Interviewer: How can a small protein grip a site where an exposed strand edge, hydrophobic side chains and charged groups lie together? Our target is a DUF35 domain-containing protein from Archaea, and we begin with a 74-residue minibinder.

Target sequence: MSGLPVIKSRKLEITYNIPISKTVRFWEGLKEGKILATRCRNCGKLHFPPAADCSQCYSSDMEWVELSGEGRLVTYTHVIVRPKSFQEEQPYTVGIAELKEGVKVLAWLTDVKRKDIKIGMELKMVPKQLPDGRIAYVFKPLTTRE

Starting binder: GRVLRVSYVFILTDDDDTFILIIDIETESGEDGKELVSRLAREFARSVGSPEARERLRRAAREMERAFDELDNQ

Folding the sequences together gives this model.
């Protein structure tokens, strides 16, 4: 009895399309509490997710830089799933923030109630360890202490 | 500032239950709104096993993207 169509509410998995051979440093940085990006040494364009080659001038001369993680919410959505059996995992709030450095990042919004979310609110992008041991990143309101 | 809003109610029926999925997007630009729609559609498609359900998700995503295009042209 393996084929019962049971639909469970679960968190959306945000897929990070970052080439593994060039991205080990990104994930290591995340474990150290750093948000790393790449910047083209030839033209200065900043890339997040980190990229091995510049999308503007096609140079492969890229340097790693640390982002502040501070930005503003420019897009968000609530994902509300009924029935009640999925209630504990909702709502899901996913947003896009524009960081001070000018790059746009998509991640979960945490530590904020649905009604308090508004376009333009200041956010901090922070590493988060998942229950299964993986490391990811999320947004929190910038005024969240500690 | 100008804020675009698109809401979509997605009804997915399974076995003994009916899922009502509400996606309510606010965004500063249609381009960012479409990016979010595209990302959500991919994530939901991974959770749904049938080709028919995946096609319905793609159609809904295209409808939402068109809505953003229309709002940007106003």
């Amino acid at each position: 009895m393996s084929g019962l169509p049971v639909i469970k509410s679960r968190k959306l998995e945000i897929t990070y399309n970052i080439p593994i051979s060039k991205t080990v440093r990104f994930w290591e940085g995340l474990k150290e509490g750093k948000i790393l990006a790449t910047r083209c040494r030839n033209c200065g364009k900043l890339h997040f997710p980190p990229a091995a080659d510049c999308s503007q001038c096609y140079s492969s001369d890229m340097e790693w830089v640390e982002l502040s993680g501070e930005g503003r919410l420019v897009t968000y959505t609530h994902v509300i799933v009924r029935p009640k059996s999925f209630q504990e995992e909702q709502p899901y709030t996913v947003g896009i923030a524009e960081l001070k450095e000018g790059v746009k990042v998509l991640a979960w919004l945490t530590d904020v109630k649905r009604k308090d979310i508004k376009i333009g609110m200041e956010l901090k992008m922070v590493p988060k360890q998942l229950p299964d041991g993986r490391i990811a990143y999320v947004f929190k309101p910038l005024t969240t202490r500690e | 500032g100008r804020v675009l809003r698109v809401s979509y109610v997605f009804i997915l029926t399974d076995d003994d239950d009916t899922f009502i999925l509400i996606i309510d997007i606010e965004t500063e630009s249609g381009e960012d709104g479409k990016e979010l729609v595209s990302r959500l559609a991919r994530e939901f498609a991974r959770s749904v096993g049938s080709p028919e359900a995946r096609e319905r998700l793609r159609r809904a995503a295209r409808e939402m993207e068109r809505a953003f295009d229309e709002l940007d042209n106003q």

Designer: The binder lays its second strand along target residues 74 to 82 and rests its first helix on the adjoining surface. Every structure and binding outcome here is computed, not measured.

Interviewer: Call the best design so far the baseline. Would the I25T, S47Q variant be predicted to bind more weakly than this first baseline, or more strongly?

Designer: More strongly, by prediction, so both edits stay. On the binder's strand, Ile25 only grazes the target, whereas Thr25 packs against target Thr77 and hydrogen-bonds to it. Gln47 on the binder's helix makes only faint contact, and binder Asp24 gains a salt bridge to target Arg114. The new hydroxyl plausibly helps, though neither edit is isolated.

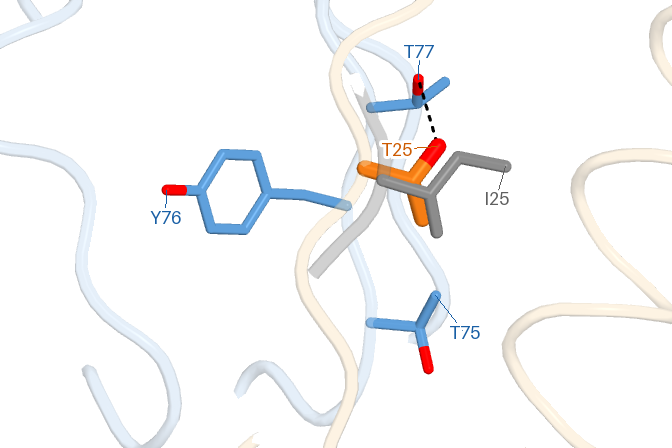
I25T beside target Thr75, Tyr76 and Thr77, with the old side chain gray, the new one orange and target residues blue. Throughout, dashed lines are the polar contacts of just the one model drawn; only those that persist from model to model count as bonds in the text.

Interviewer: Tell me whether L40Y gains or loses predicted affinity.

Designer: It is predicted to lose a great deal. Leu40 on the binder's helix sits against target Thr77 and Val79, and with tyrosine no reliable pose emerges. The ring is probably too large for that space.

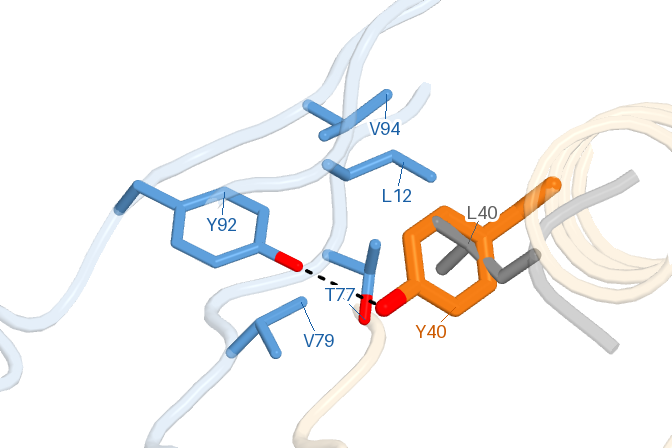
L40Y with target Leu12, Thr77, Val79, Tyr92 and Val94.

Interviewer: Does G33S leave the modelled affinity intact?

Designer: No, modelled affinity drops sharply. Gly33 in the binder's helix just brushes target Thr75, and the serine variant cannot be placed with confidence. Crowding is possible, but that faint contact does not establish a cause.

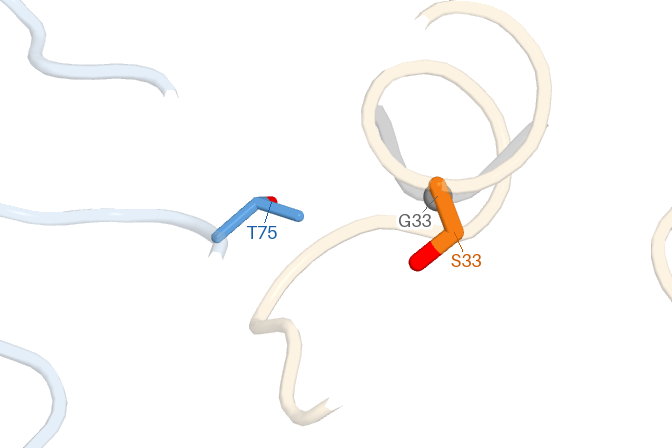
G33S beside target Thr75.

Interviewer: Would you expect weaker or stronger binding from D17E, F19Y, E28A and D32L together?

Designer: Much weaker, the prediction says. Binder positions 17, 28 and 32 lose salt bridges to target Arg10, Arg72 and Lys104, respectively. The binder's ring at 19 moves from target Phe86 to Pro83. Lost charge pairing is a likely cost, but no single edit can be blamed.

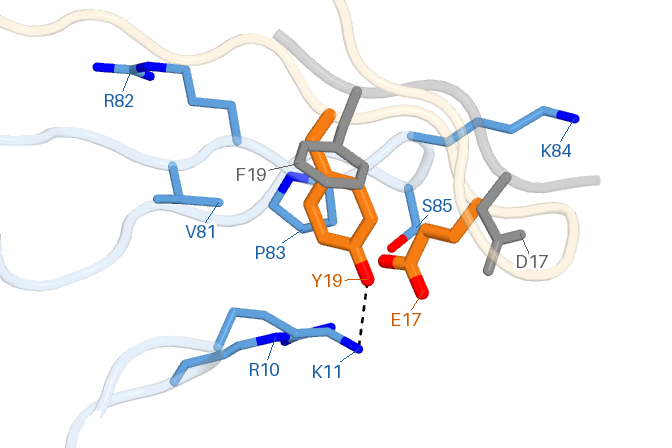
F19Y and D17E with target Arg10, Lys11 and Val81 through Ser85.

Interviewer: Does I20E gain or lose computed affinity?

Designer: It gains computed affinity and joins the baseline. Binder position 20 keeps its backbone hydrogen bond with target Arg82, and glutamate adds a salt bridge to the same residue. The acid appears to reinforce the strand pairing.

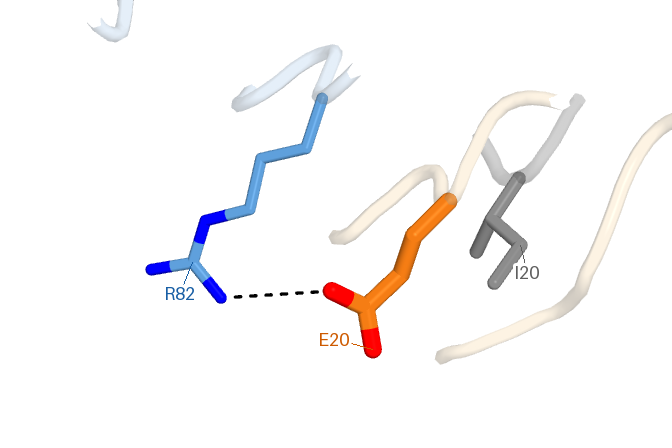
I20E beside target Arg82.

Interviewer: Does predicted affinity stay intact with E20P, E26P, L40I and F44L?

Designer: No, predicted affinity falls steeply, and there is no dependable pose. Binder Glu20 and Glu26 pair with the backbone of target Arg82 and Tyr76, while the binder's Leu40 and Phe44 supply packing from the helix. Proline lacks an amide hydrogen and restricts the backbone, so two may disrupt the strand, though the helix edits could also contribute.

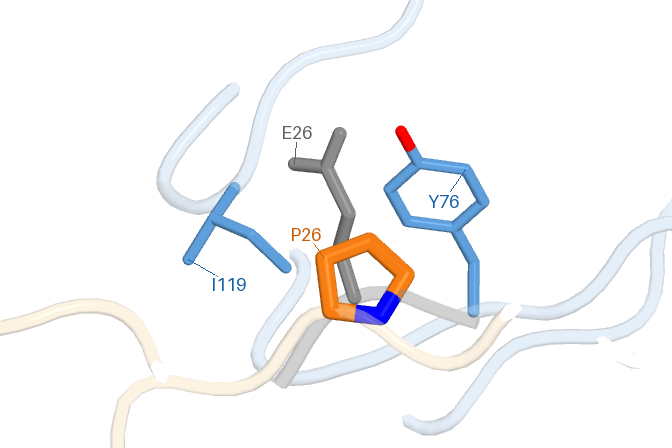
E26P with target Tyr76 and Ile119.

Interviewer: Would I22E be expected to bind more weakly than the baseline, or more strongly?

Designer: Stronger binding is expected, and the edit is kept. Like isoleucine, binder Glu22 packs against target Ile80 and pairs with its backbone, but it also forms a salt bridge with target Arg82. Alternate strand residues point the same way, which presumably lets binder Glu20 and Glu22 share that arginine.

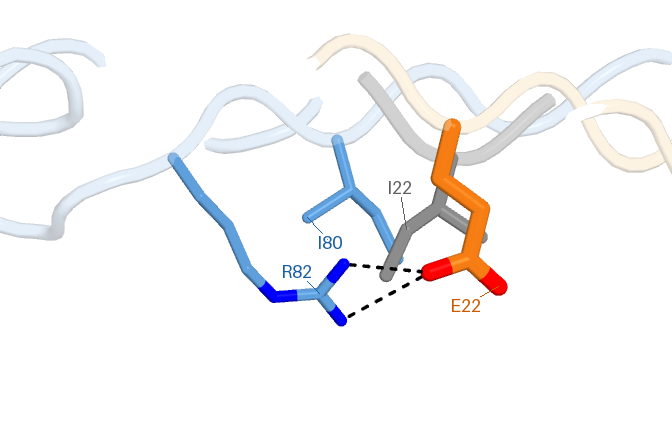
I22E with target Ile80 and Arg82.

Interviewer: Tell me whether T25Y gains or loses modelled affinity.

Designer: The modelled loss is large. Binder Tyr25 lies against target Thr77 but lacks threonine's hydrogen bond, and new contacts at binder positions 18 and 19 do not compensate. A small polar side chain seems to fit better here.

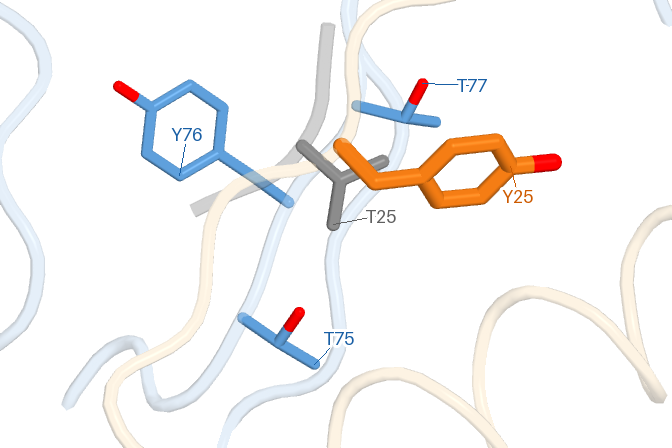
T25Y with target Thr75, Tyr76 and Thr77.

Interviewer: Do L21V, D32S, L36Q and Q47W leave computed affinity intact?

Designer: No, computed affinity drops heavily, and the pose shifts. Binder Leu36 fills a broad patch including target Val94, Ile96 and Leu106, most of which glutamine abandons. Binder Ser32 loses the salt bridge to target Lys104, while the binder's Val21 and Trp47 hardly engage. Thinner hydrophobic packing is probably part of the cost.

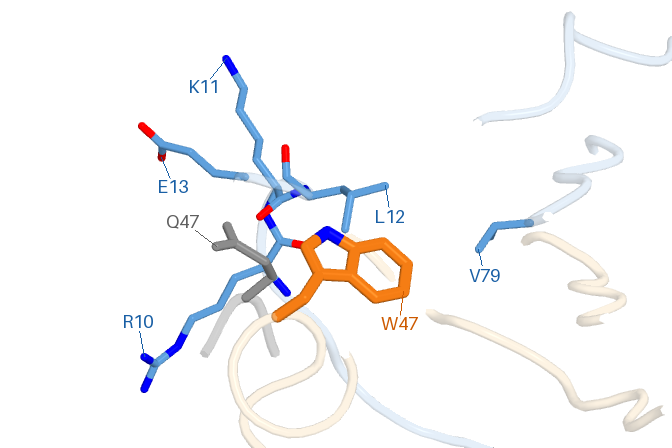
Q47W, with the old binder laid onto the new pose, near target Arg10 through Glu13 and Val79.

Interviewer: Would E20Q, D24E, E26K and E28D make predicted binding weaker or stronger?

Designer: Far weaker in the prediction, again with a shifted pose. Binder Gln20 loses the salt bridge to target Arg82, and binder Lys26 the side-chain hydrogen bond to target Tyr76. Binder Asp28 gives up both target Arg72 and the backbone pairing with target Val74. Binder Glu24 still reaches target Arg114, but the strand seems less well anchored overall.

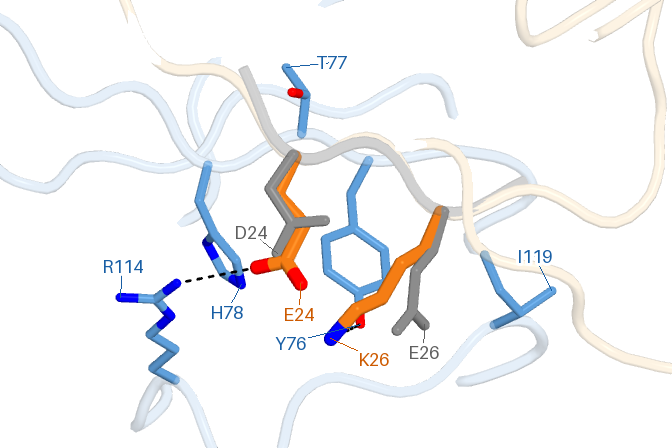
E26K and D24E with target Tyr76, Thr77, His78, Arg114 and Ile119.

Interviewer: Does the I11E, F19Y, L21I, L40V variant gain or lose predicted affinity?

Designer: It is predicted to gain, and all four edits carry forward. On the binder's first strand, Glu11 forms a salt bridge with target Lys84, where isoleucine has no lasting contact. Binder Tyr19 lies along target Val81, Arg82 and Pro83, and the binder's Ile21 and Val40 retain contact with target Val81 and Val94, respectively. Binder Thr18 also pairs with target Lys84's backbone, so longer strand pairing may contribute.

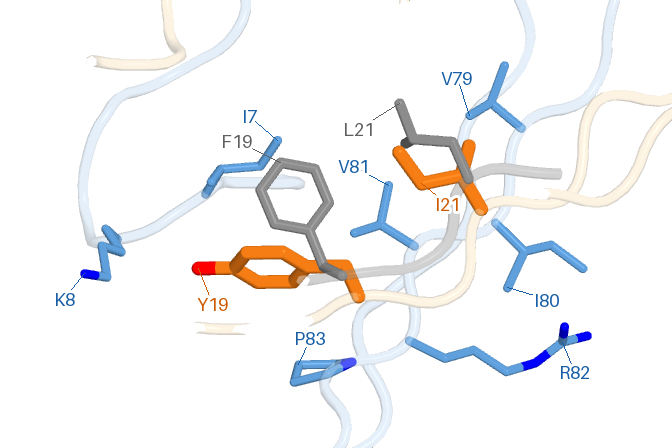
F19Y and L21I with target Ile7, Lys8 and Val79 through Pro83.

Interviewer: Is modelled affinity intact after D15S, D17G, E26K and G33A?

Designer: No, modelled affinity drops. Binder Gly17 loses the salt bridge to target Lys8, and binder Lys26 the side-chain hydrogen bond to target Tyr76. The binder's Ser15 has no lasting contact, and its Ala33 only skims target Thr75. Removing three acids near a basic surface is a plausible cause.

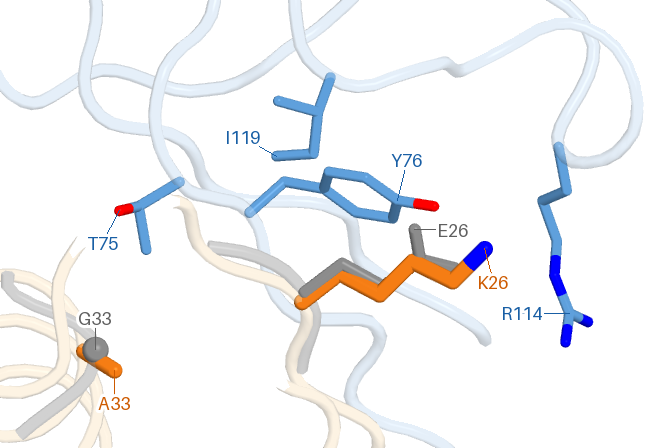
E26K and G33A with target Thr75, Tyr76, Arg114 and Ile119.

Interviewer: Would you expect Y19F, E20P, T27A and E28A to weaken or strengthen binding?

Designer: Much weaker binding is expected. Binder Phe19 still packs, and the edited positions keep their backbone hydrogen bonds. But binder positions 20 and 28 lose salt bridges to target Arg82 and Arg72, and binder Ala27 loses the hydrogen bond to target Thr75. Backbone pairing apparently needs side-chain support.

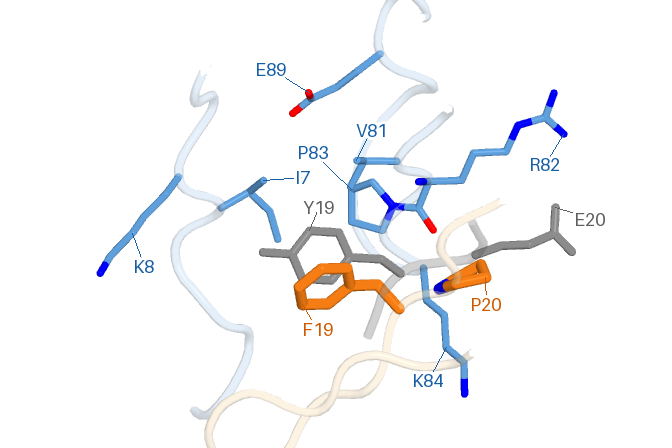
Y19F and E20P with target Ile7, Lys8, Val81 through Lys84, and Glu89.

Interviewer: Tell me whether D17E alone gains or loses computed affinity.

Designer: Neither; computed affinity is about the same, so the baseline keeps Asp17. Binder Glu17 trades the salt bridge with target Lys8 for packing on target Pro83 and hydrogen bonds to target Lys84 and Ser85. The exchange seems roughly even.

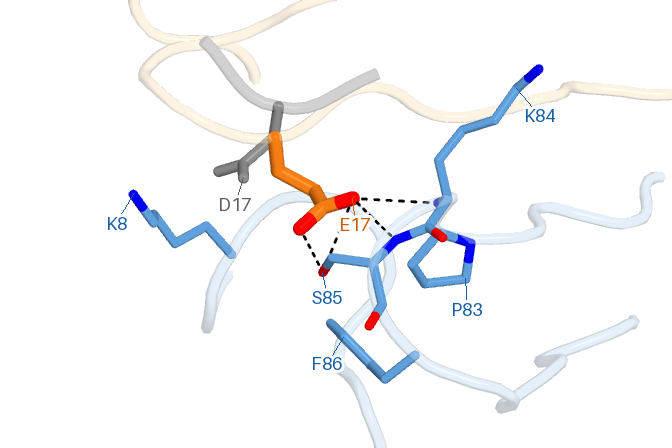
D17E with target Lys8 and Pro83 through Phe86.

Interviewer: Do T18V, Y19F, E20P and D32Y preserve predicted affinity?

Designer: No, predicted affinity falls. Binder Val18 loses the backbone pairing with target Lys84, and binder Phe19 makes only light contact. The binder's Pro20 and Tyr32 touch target Arg82 and Lys104 but cannot form salt bridges with them. Packing may be a poor substitute for charge here.

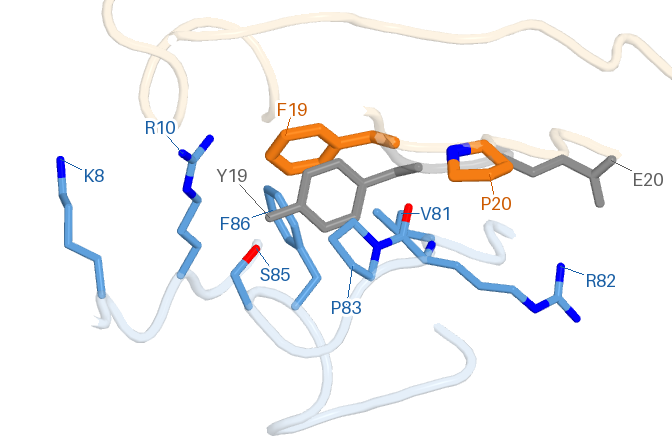
Y19F and E20P with target residues including Val81, Arg82, Pro83 and Phe86.

Interviewer: Would D17A be modelled as a weaker or stronger binder than the baseline?

Designer: It is modelled as far weaker. Binder Ala17 loses target Lys8 and finds no replacement, while the binder's Phe44 and Arg46 shed contacts too. A polar anchor seems useful here, although the contacts do not explain why the variant containing D17G suffers less.

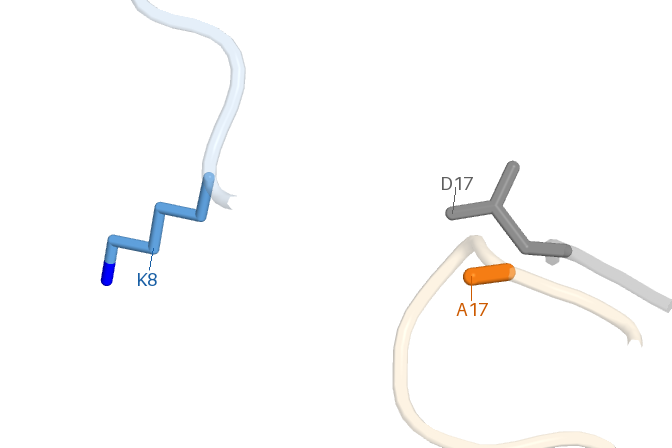
D17A beside target Lys8.

Interviewer: Does the D17E, I23Q, E26V, T27S variant gain or lose predicted affinity?

Designer: It gains predicted affinity and becomes the baseline. Binder Gln23 keeps contact with target Val79 and adds a hydrogen bond to target Thr77. Binder Val26 loses a side-chain hydrogen bond but retains backbone pairing and packing at target Tyr76, and valine generally suits strands. Binder Ser27 preserves the bond to target Thr75, and binder Glu17 again moves to the target loop around Ser85. Since D17E alone is neutral, the gain probably involves the other edits.

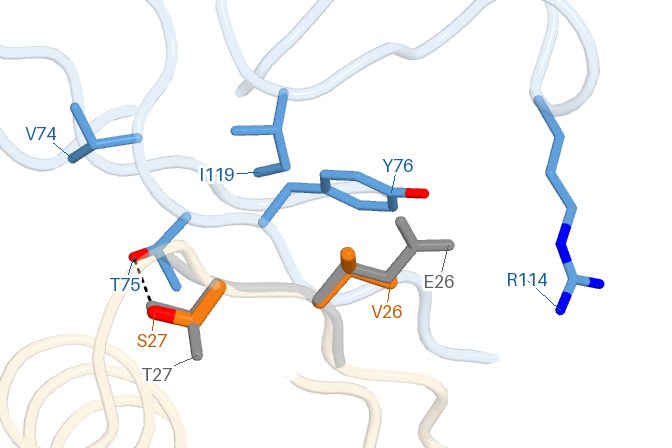
E26V and T27S with target Val74, Thr75, Tyr76, Arg114 and Ile119.

Interviewer: Which design comes out best overall?

Designer: That one, with a confidently modelled interface and far better predicted binding than the start. It carries I11E, D17E, F19Y, I20E, L21I, I22E, I23Q, I25T, E26V, T27S, L40V and S47Q.

Final binder: GRVLRVSYVFELTDDDETYEIEQDTVSESGEDGKELVSRVAREFARQVGSPEARERLRRAAREMERAFDELDNQ

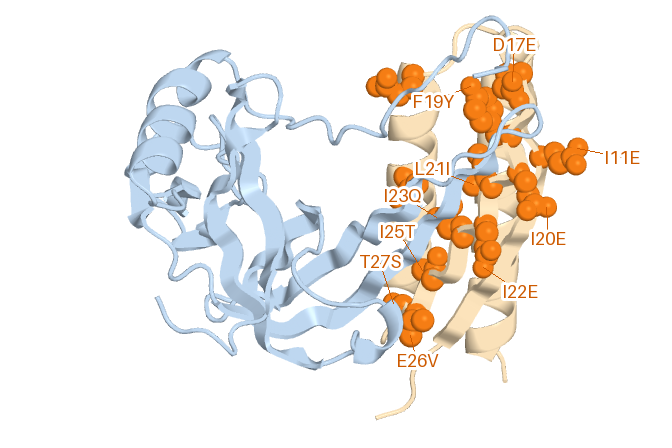
The final complex, with the target pale blue, the binder pale orange and side chains that differ from the start as orange spheres.

Interviewer: So what does this target want from a binder?

Designer: The predictions favor a strand paired along target Val74 to Lys84, with acids facing the basic residues around it. Single edits support glutamate at binder positions 20 and 22, beside target Arg82, and either acid at binder position 17. Acids at binder positions 11, 28 and 32 have support only from grouped edits.

Opposite target Thr75 and Thr77, they favor hydrogen-bonding side chains on the binder: glutamine at 23, threonine at 25 and a small hydroxyl-bearing residue at 27. Hydrophobic packing comes from the binder's Tyr19, Ile21 and Val26 on the strand, and its Leu36, Val40 and Phe44 on the helix.

They argue against tyrosine at binder positions 25 and 40, serine at 33 and alanine at 17. Less directly, they disfavor prolines in the pairing strand, lysine at binder position 26 and stripping away several salt bridges at once.